# Shaping an antibody against a LuxR-family regulator

The target was a LuxR C-terminal-related transcriptional regulator from Actinomycetes, possibly a single domain of the full protein. Its site combined an aromatic helical surface with neighboring loops, and the binder was an antibody Fv.

Target sequence: MTVTAARRPAQLIEPVQSSGPARSSGPALDASDLRILTMVADGHQIDVVAQRLNLSSRTVRRRTKAMCDRFGARAPIQVAVWAARHGLI

Starting antibody: VH: EVKLVESGGGLVQPGGSRKLSCAASGFTFSDYNIAWVRQAPGKGPEWVAFITNVLGKKYYADTVTGRFTISRENAKNTLYLEMSSLRSEDTAMYYCAREGLTPDYVIELDYWGQGTSVTVSS VL: DVVMTQTPLSLPVSLGDQASISCRSSQSLVDSFGLTSFHWYLQKPGQSPKLLIYKTSERASGVPDRFSGSGSGTDFTLKISRVEAEDLGVYFCSQRHETPSTFGGGTKLEIK

Backbone model:
Amino acid sequence: MTVTAARRPAQLIEPVQSSGPARSSGPALDASDLRILTMVADGHQIDVVAQRLNLSSRTVRRRTKAMCDRFGARAPIQVAVWAARHGLI
Amino acid sequence: EVKLVESGGGLVQPGGSRKLSCAASGFTFSDYNIAWVRQAPGKGPEWVAFITNVLGKKYYADTVTGRFTISRENAKNTLYLEMSSLRSEDTAMYYCAREGLTPDYVIELDYWGQGTSVTVSS
Amino acid sequence: DVVMTQTPLSLPVSLGDQASISCRSSQSLVDSFGLTSFHWYLQKPGQSPKLLIYKTSERASGVPDRFSGSGSGTDFTLKISRVEAEDLGVYFCSQRHETPSTFGGGTKLEIK
């Protein structure tokens, strides 16, 4: 698998594959990630996002950091704007 | 295996109505945005309507706005297109298509159904 | 909406020939992260479109290496180095840079 976008530095890999089984079966941004991004776009703080989505704050921080790392973004709002512009949220 | 199966097409007179269904299997339906795309004979595909997975936001092509309604039932893994005030230019094969986001962050229509034909003719 | 203009509309070839199909978009397809959501689909007779090339130049699973895509910004090209009978059908370019996805009008690859 070839990473060809400038903002995809450390994320690995194609048909074959990360050996993490749950990771290989879904989209790169799943419904939980998109819900987080929607609330980020609305200006909510991480603890509020966690409370409303019934997730731990640690989980929300981990997912938003992963998104930022994968996109080369400085803040989750940049990923949220990208997602909104492309009709993902 | 990802599978999308459209149904509900057929012959209809101008001004008539139809409801199309798309049954999805082989993936977590609620994780994906799903679109209706149509293709008139001899023409390229045309996006018709799109519904987001999270908020259920609905988007329509200008050519169908006010006449078509997209909806989804995540519990039934089913997408719908209600069409009214049909015109001859709505004659096409209607596909449902899944929007994928690849690991390298490219958005594509990665799986298409076989289509269901709608013919609007007097 | 982003307009996709595809040429030629029909491309008659002999088996073993090279084929080249062009697509132009009405605006740049490079997004704020440098990603280009430009794709090629092949529709064989009686079938729905199937992904052939994604992200300008990446072959979808199972697509032979005689297919290659190239281009940047607004100008894109699909090449087939040696046309085989199973390559016949209609080729469509598409974009998802902006919602909604839009498609070219198609290029019919057919044998002379």

Residues are numbered sequentially along each chain, not by an antibody scheme. All structures and binding changes here came from computational prediction, and none was measured.

## The aromatic surface around Phe71 and Trp82

The first variant combined heavy-chain V54L+P103L+I107K with light-chain F33L. Val54 had packed against the target's Leu34 and Arg35, Pro103 had grazed Ala28, Ile107 had rested on Trp82, His86 and Leu88, and Phe33 on Phe71, Ala73, Gln78 and Trp82. It came out far behind the start in the prediction, with no reliable placement. Putting a charged lysine against nonpolar side chains may have been costly.

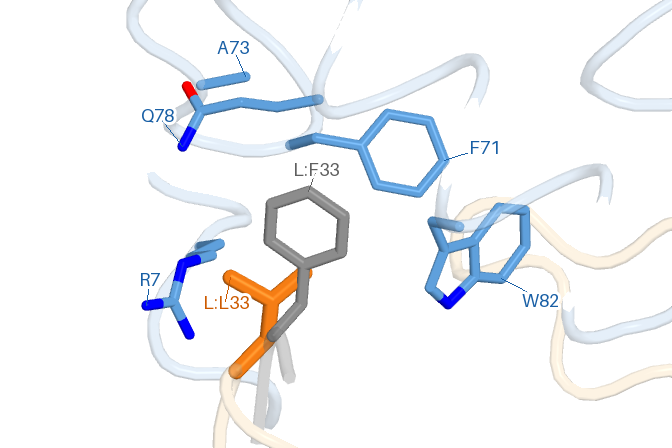
Light-chain F33L overlaid on the earlier pose near target Phe71 and Trp82, with the old side chain gray, the new one orange and target residues blue. The close-ups each come from a single predicted structure, whose polar contacts are dashed; the description keeps to bonds found in a majority of the models.

Next came heavy-chain Y105F with light-chain S37N+F38L+E58D. Tyr105 had touched the target's Ala28, Arg70 and Phe71, hydrogen-bonding to Arg70; the other three had no stable contacts. The predicted effect was about neutral. In a shifted pose, Phe105 lay against Leu29, Arg70, Phe71 and Trp82, while Asn37 brushed His86. The tyrosine's hydrogen bond seemed dispensable.

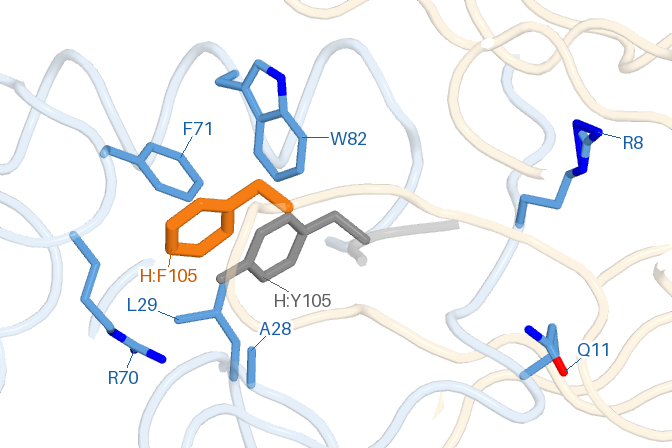
Heavy-chain Y105F beside target Leu29, Arg70, Phe71 and Trp82.

Heavy-chain Y105D was then paired with light-chain R96T+T99E. Besides the tyrosine, this replaced two residues that had hydrogen-bonded to the backbone of target His86. The combination was computed to be strongly unfavorable. No dependable pose emerged, though disturbing both patches at once was a plausible cause.

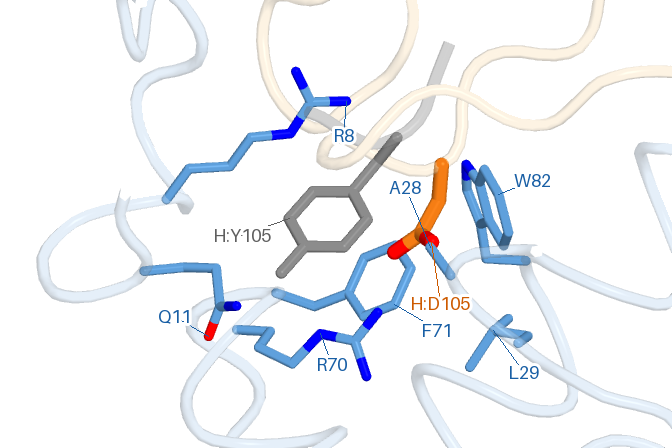
Heavy-chain Y105D overlaid on the earlier pose near target Arg70 and Phe71.

Another variant joined heavy-chain D31N+F50L+Y105T to light-chain S32A. Asp31 had touched the target's Pro27 and bonded to Ala31's backbone, Tyr105 had leaned on Arg70 and Phe71, and Phe50 and Ser32 had skimmed Gly87 and Trp82, respectively. It fell behind in the prediction, and its pose was too uncertain to explain why.

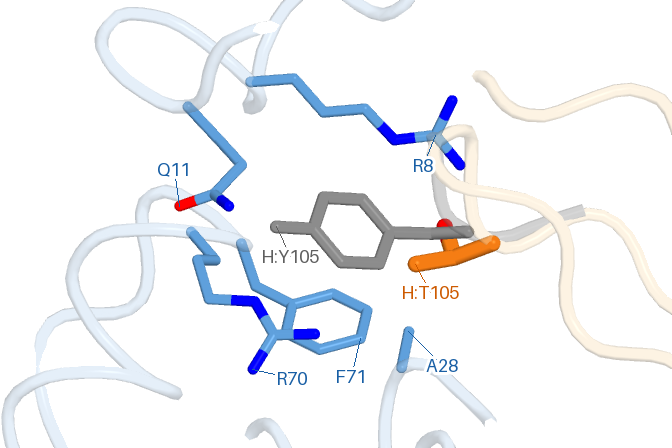
Heavy-chain Y105T overlaid on the earlier pose near target Ala28, Arg70 and Phe71.

Heavy-chain P103A+D104E with light-chain D31E+F33K followed. The heavy-chain pair had made little contact, whereas Asp31 had hydrogen-bonded to target Trp82 and Phe33 had sat between Phe71 and Trp82. The predicted effect was negative, with no trustworthy pose. Lysine was probably a poor substitute for a ring on this nonpolar surface.

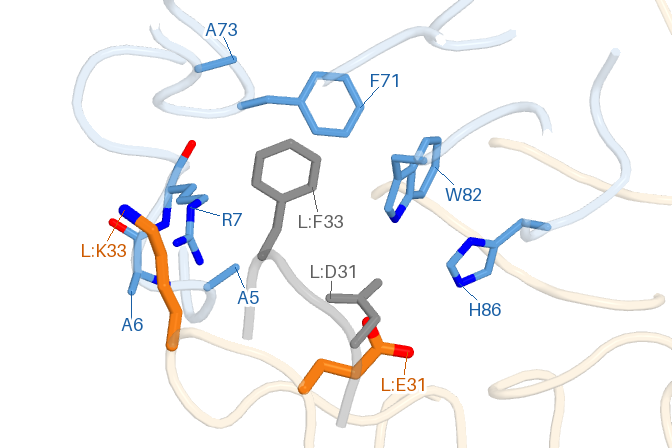
Light-chain F33K+D31E overlaid on the earlier pose near target Phe71, Trp82 and His86.

Heavy-chain L101I+Y105H came with light-chain D31N+S32D. Leu101 had packed on the target's Ala28 and Leu29, with a backbone bond to Ala28; Tyr105 had met Arg70 and Phe71, and both light-chain residues Trp82. This variant landed far behind in the prediction and lacked a reliable pose. Isoleucine branches nearer the backbone than leucine, which might have strained the Ala28 bond.

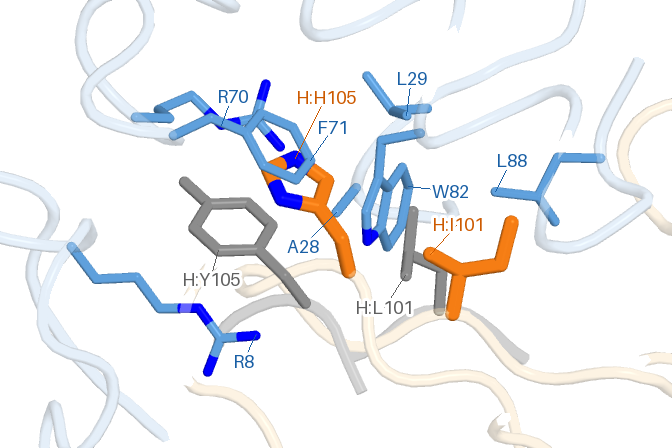
Heavy-chain Y105H+L101I overlaid on the earlier pose near target Ala28, Leu29 and Phe71.

The next variant carried heavy-chain L55N+Y105G and light-chain S37N. Leu55 had rested on target Thr38, Tyr105 on Ala28, Arg70 and Phe71, and Ser37 had no lasting contact. It came out far ahead in the prediction and became the best design so far, with all three changes carried forward.

Each new residue touched the target only lightly, but the pose moved. Heavy-chain Thr102 gained a backbone bond to target Ala28, and Pro103 settled on Ser25 and Gly26, while heavy-chain Asp31 and Tyr32 left Pro27 and Ile107 left Trp82. Glycine's flexibility may have let the binder's loop reseat, although no change was tested alone.

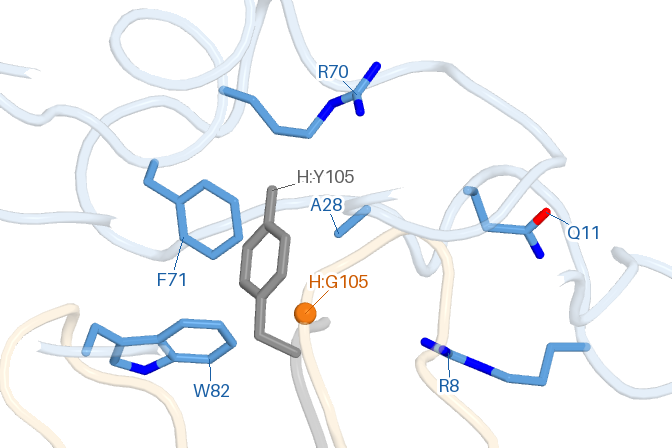
Heavy-chain Y105G beside target Ala28, Arg70, Phe71 and Trp82.

## The helical face and its edges

On that new background, heavy-chain Y111V was combined with light-chain F33A+K55W. Tyr111 had grazed target Arg7, Lys55 had no regular partner, and Phe33 had covered Phe71, Ala73, Gln78, Val79 and Trp82. The predicted effect was strongly negative, and the placement uncertain. Alanine's methyl group probably could not fill the ring's space.

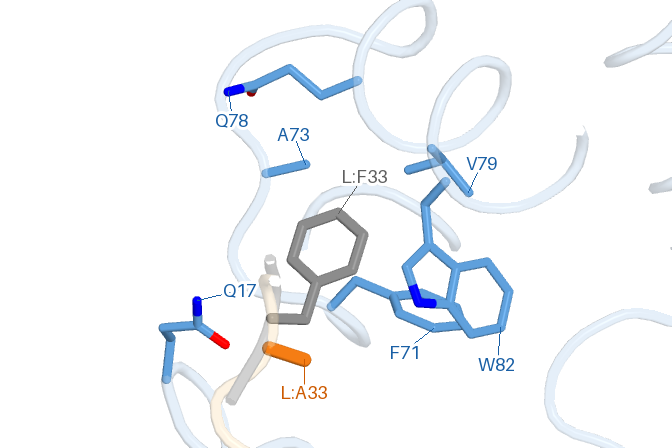
Light-chain F33A overlaid on the earlier pose near target Phe71, Val79 and Trp82.

Heavy-chain T52S with light-chain S32N+N37R altered three residues that had only skimmed the target, at Gly87, Trp82 and His86, respectively. This was computed to be highly unfavorable. No credible pose resulted, and such faint contacts did not explain the size of the drop.

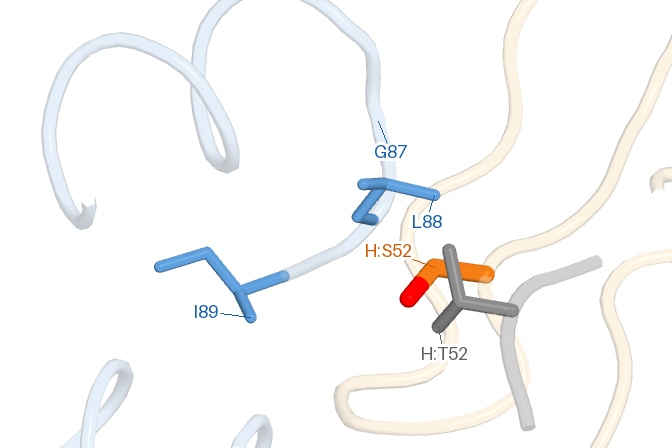
Heavy-chain T52S near target Gly87, Leu88 and Ile89.

Heavy-chain G105Y then restored the tyrosine, alongside light-chain D31V+F33L. Gly105 had brushed the target's Ala28, Phe71 and Trp82, Asp31 had hydrogen-bonded to Trp82 and His86, and Phe33 had spanned the aromatic surface. The variant finished far behind the best design so far in the prediction.

Tyr105 packed broadly and bonded to the backbone of target Met67, but Val31 lost steady contact and Leu33 kept only Phe71. The pose shifted, breaking heavy-chain Thr102's bond to Ala28. The tyrosine's contacts apparently could not offset these losses.

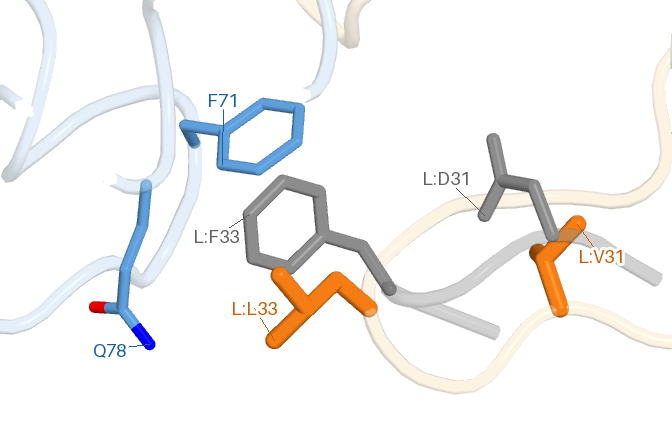
Light-chain F33L+D31V near target Phe71 and Gln78, with the old binder overlaid on the new pose.

## The loop leading to Ala28

Heavy-chain Y32L+P103G+D110Y was tried with light-chain A60Y. Pro103 had lain along the target's Ser24, Ser25 and Gly26, Asp110 had grazed Arg7, and the others had no consistent contacts. The predicted effect was large and negative. In a different pose, Gly103 merely brushed Arg23 and Ala28, and the other new residues found no steady partner. Glycine here may have loosened the loop too much.

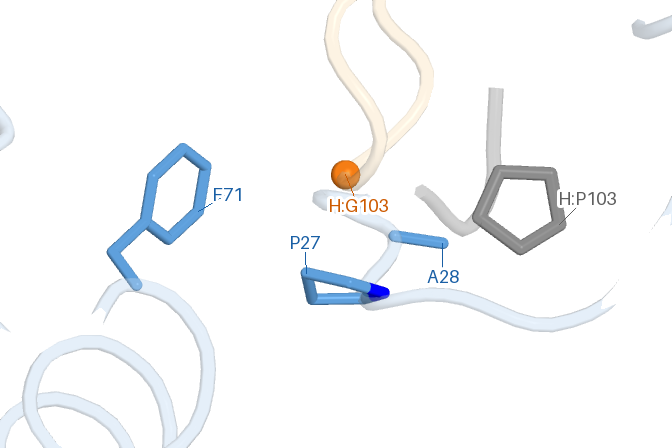
Heavy-chain P103G near target Pro27, Ala28 and Phe71, with the old binder overlaid on the new pose.

Next were heavy-chain N55D+L101G and light-chain G34R+N37L. Leu101 had packed on the target's Ala28 and Leu29, Asn55 and Asn37 had skimmed Thr38 and His86, respectively, and Gly34 had no stable contact. This was computed to be unfavorable. Leu37 packed on His86, but Gly101 only grazed the target loop, and heavy-chain Thr102's bond vanished as the pose moved. Leucine at 101 had probably helped seat that backbone pairing.

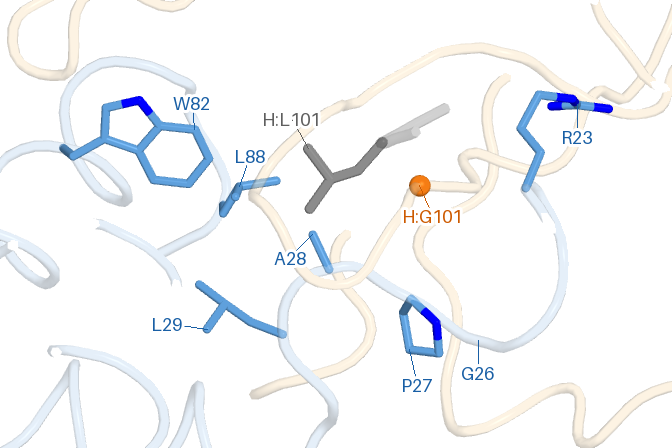
Heavy-chain L101G beside target Pro27, Ala28 and Leu29.

## The rim around Arg85 and Gly87

Heavy-chain T52N+P103S went in with light-chain S32E+E98G. Thr52 and Ser32 had lightly touched the target's Gly87 and Trp82, respectively, Pro103 had followed Ser24 through Gly26, and Glu98 no longer had a steady partner. The predicted effect was positive, and all four changes were kept.

Asn52 hydrogen-bonded to the backbone of Gly87 and Leu88, while Glu32 packed on Trp82 and formed a salt bridge with Arg85. Ser103 and Gly98 made only glancing contacts. The pose shifted, returning heavy-chain Ile107 to Trp82 but costing light-chain Asp31 its His86 bond. The longer amide and acid likely reached partners that threonine and serine could not.

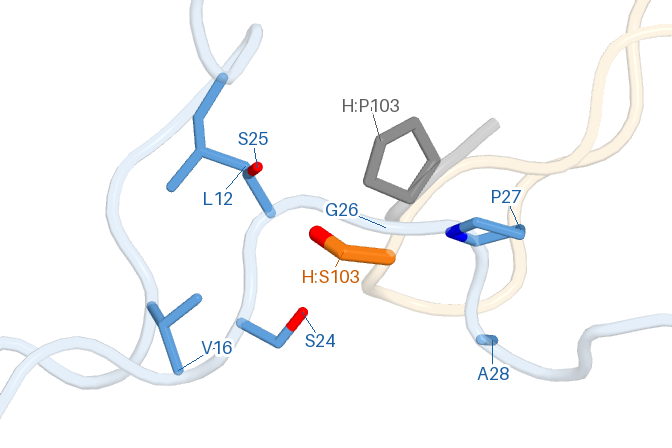
Heavy-chain P103S beside target Ser24, Gly26, Pro27 and Ala28.

Building on this came heavy-chain V54I+G56N+V106I with light-chain T99V. Val54 had touched target Leu34, Thr99 had bonded to the backbone of Arg85 and His86, and the others had no persistent contacts. It came out ahead in the prediction, and these changes were carried forward too. Ile54 reached both Leu34 and Arg35, Val99 kept the backbone bond to Arg85 and packed on His86, and Asn56 and Ile106 remained unengaged. Added nonpolar contact plausibly helped.

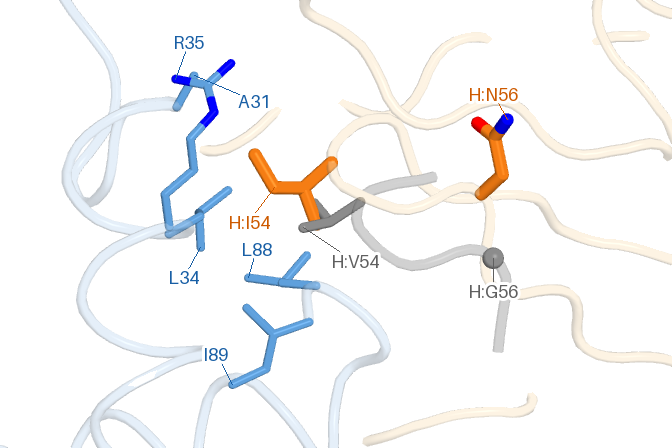
Heavy-chain V54I+G56N near target Leu34, Arg35 and Ile89.

Heavy-chain Y32H+E99T was then combined with light-chain H97L+G98E. Tyr32 had packed on target Arg7, Glu99 had grazed Leu88, His97's backbone had bonded to Arg85 and His86, and Gly98 had brushed both. The result was computed to be very unfavorable. Both heavy-chain replacements lost steady contact, Leu97 kept only the His86 bond, and Glu98 touched Arg85 without a salt bridge. The pose shifted, suggesting that the light-chain loop fitted the rim less well.

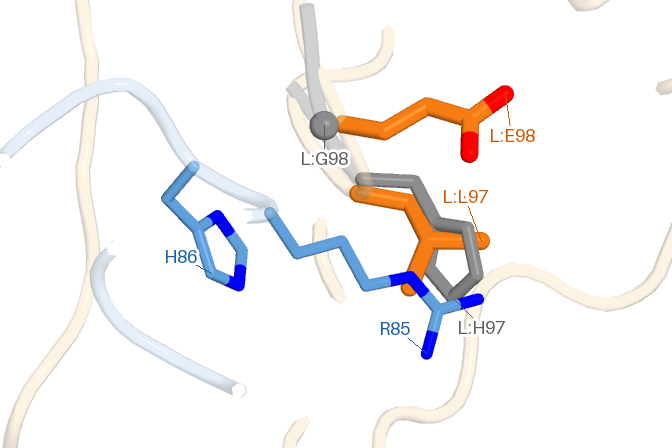
Light-chain H97L+G98E near target Arg85 and His86, with the old binder overlaid on the new pose.

## What this target wants from a binder

The best design overall was the variant that added heavy-chain V54I+G56N+V106I and light-chain T99V. It stood far ahead of the start in the prediction, with a confidently modelled interface.

Final antibody: VH: EVKLVESGGGLVQPGGSRKLSCAASGFTFSDYNIAWVRQAPGKGPEWVAFINNINNKKYYADTVTGRFTISRENAKNTLYLEMSSLRSEDTAMYYCAREGLTSDGIIELDYWGQGTSVTVSS VL: DVVMTQTPLSLPVSLGDQASISCRSSQSLVDEFGLTNFHWYLQKPGQSPKLLIYKTSERASGVPDRFSGSGSGTDFTLKISRVEAEDLGVYFCSQRHGVPSTFGGGTKLEIK

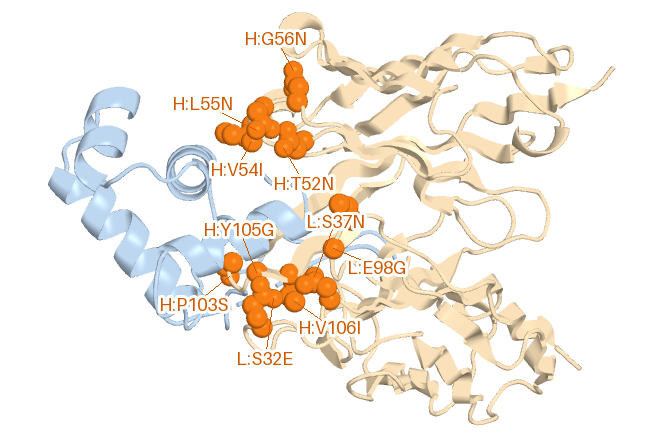
The final complex, with the target pale blue, the binder pale orange and side chains that differ from the start as orange spheres.

Since changes always came in groups, individual preferences remain inferences. The predictions favored an aromatic ring at light-chain 33 against the target's Phe71 and Trp82, and aliphatic side chains at heavy-chain 54, 101 and 107 against Leu34, Leu29 and Leu88, respectively. Glycine at heavy-chain 105 accompanied a backbone pairing between heavy-chain Thr102 and target Ala28.

At the rim, they favored acids at light-chain 31 and 32 for the target's Trp82 and Arg85, an amide at heavy-chain 52 for the Gly87 and Leu88 backbone, and light-chain 96, 97 and 99 bonding to Arg85 or His86. They argued against shrinking light-chain Phe33 or heavy-chain Leu101, replacing light-chain Asp31, or putting lysine on the nonpolar surface.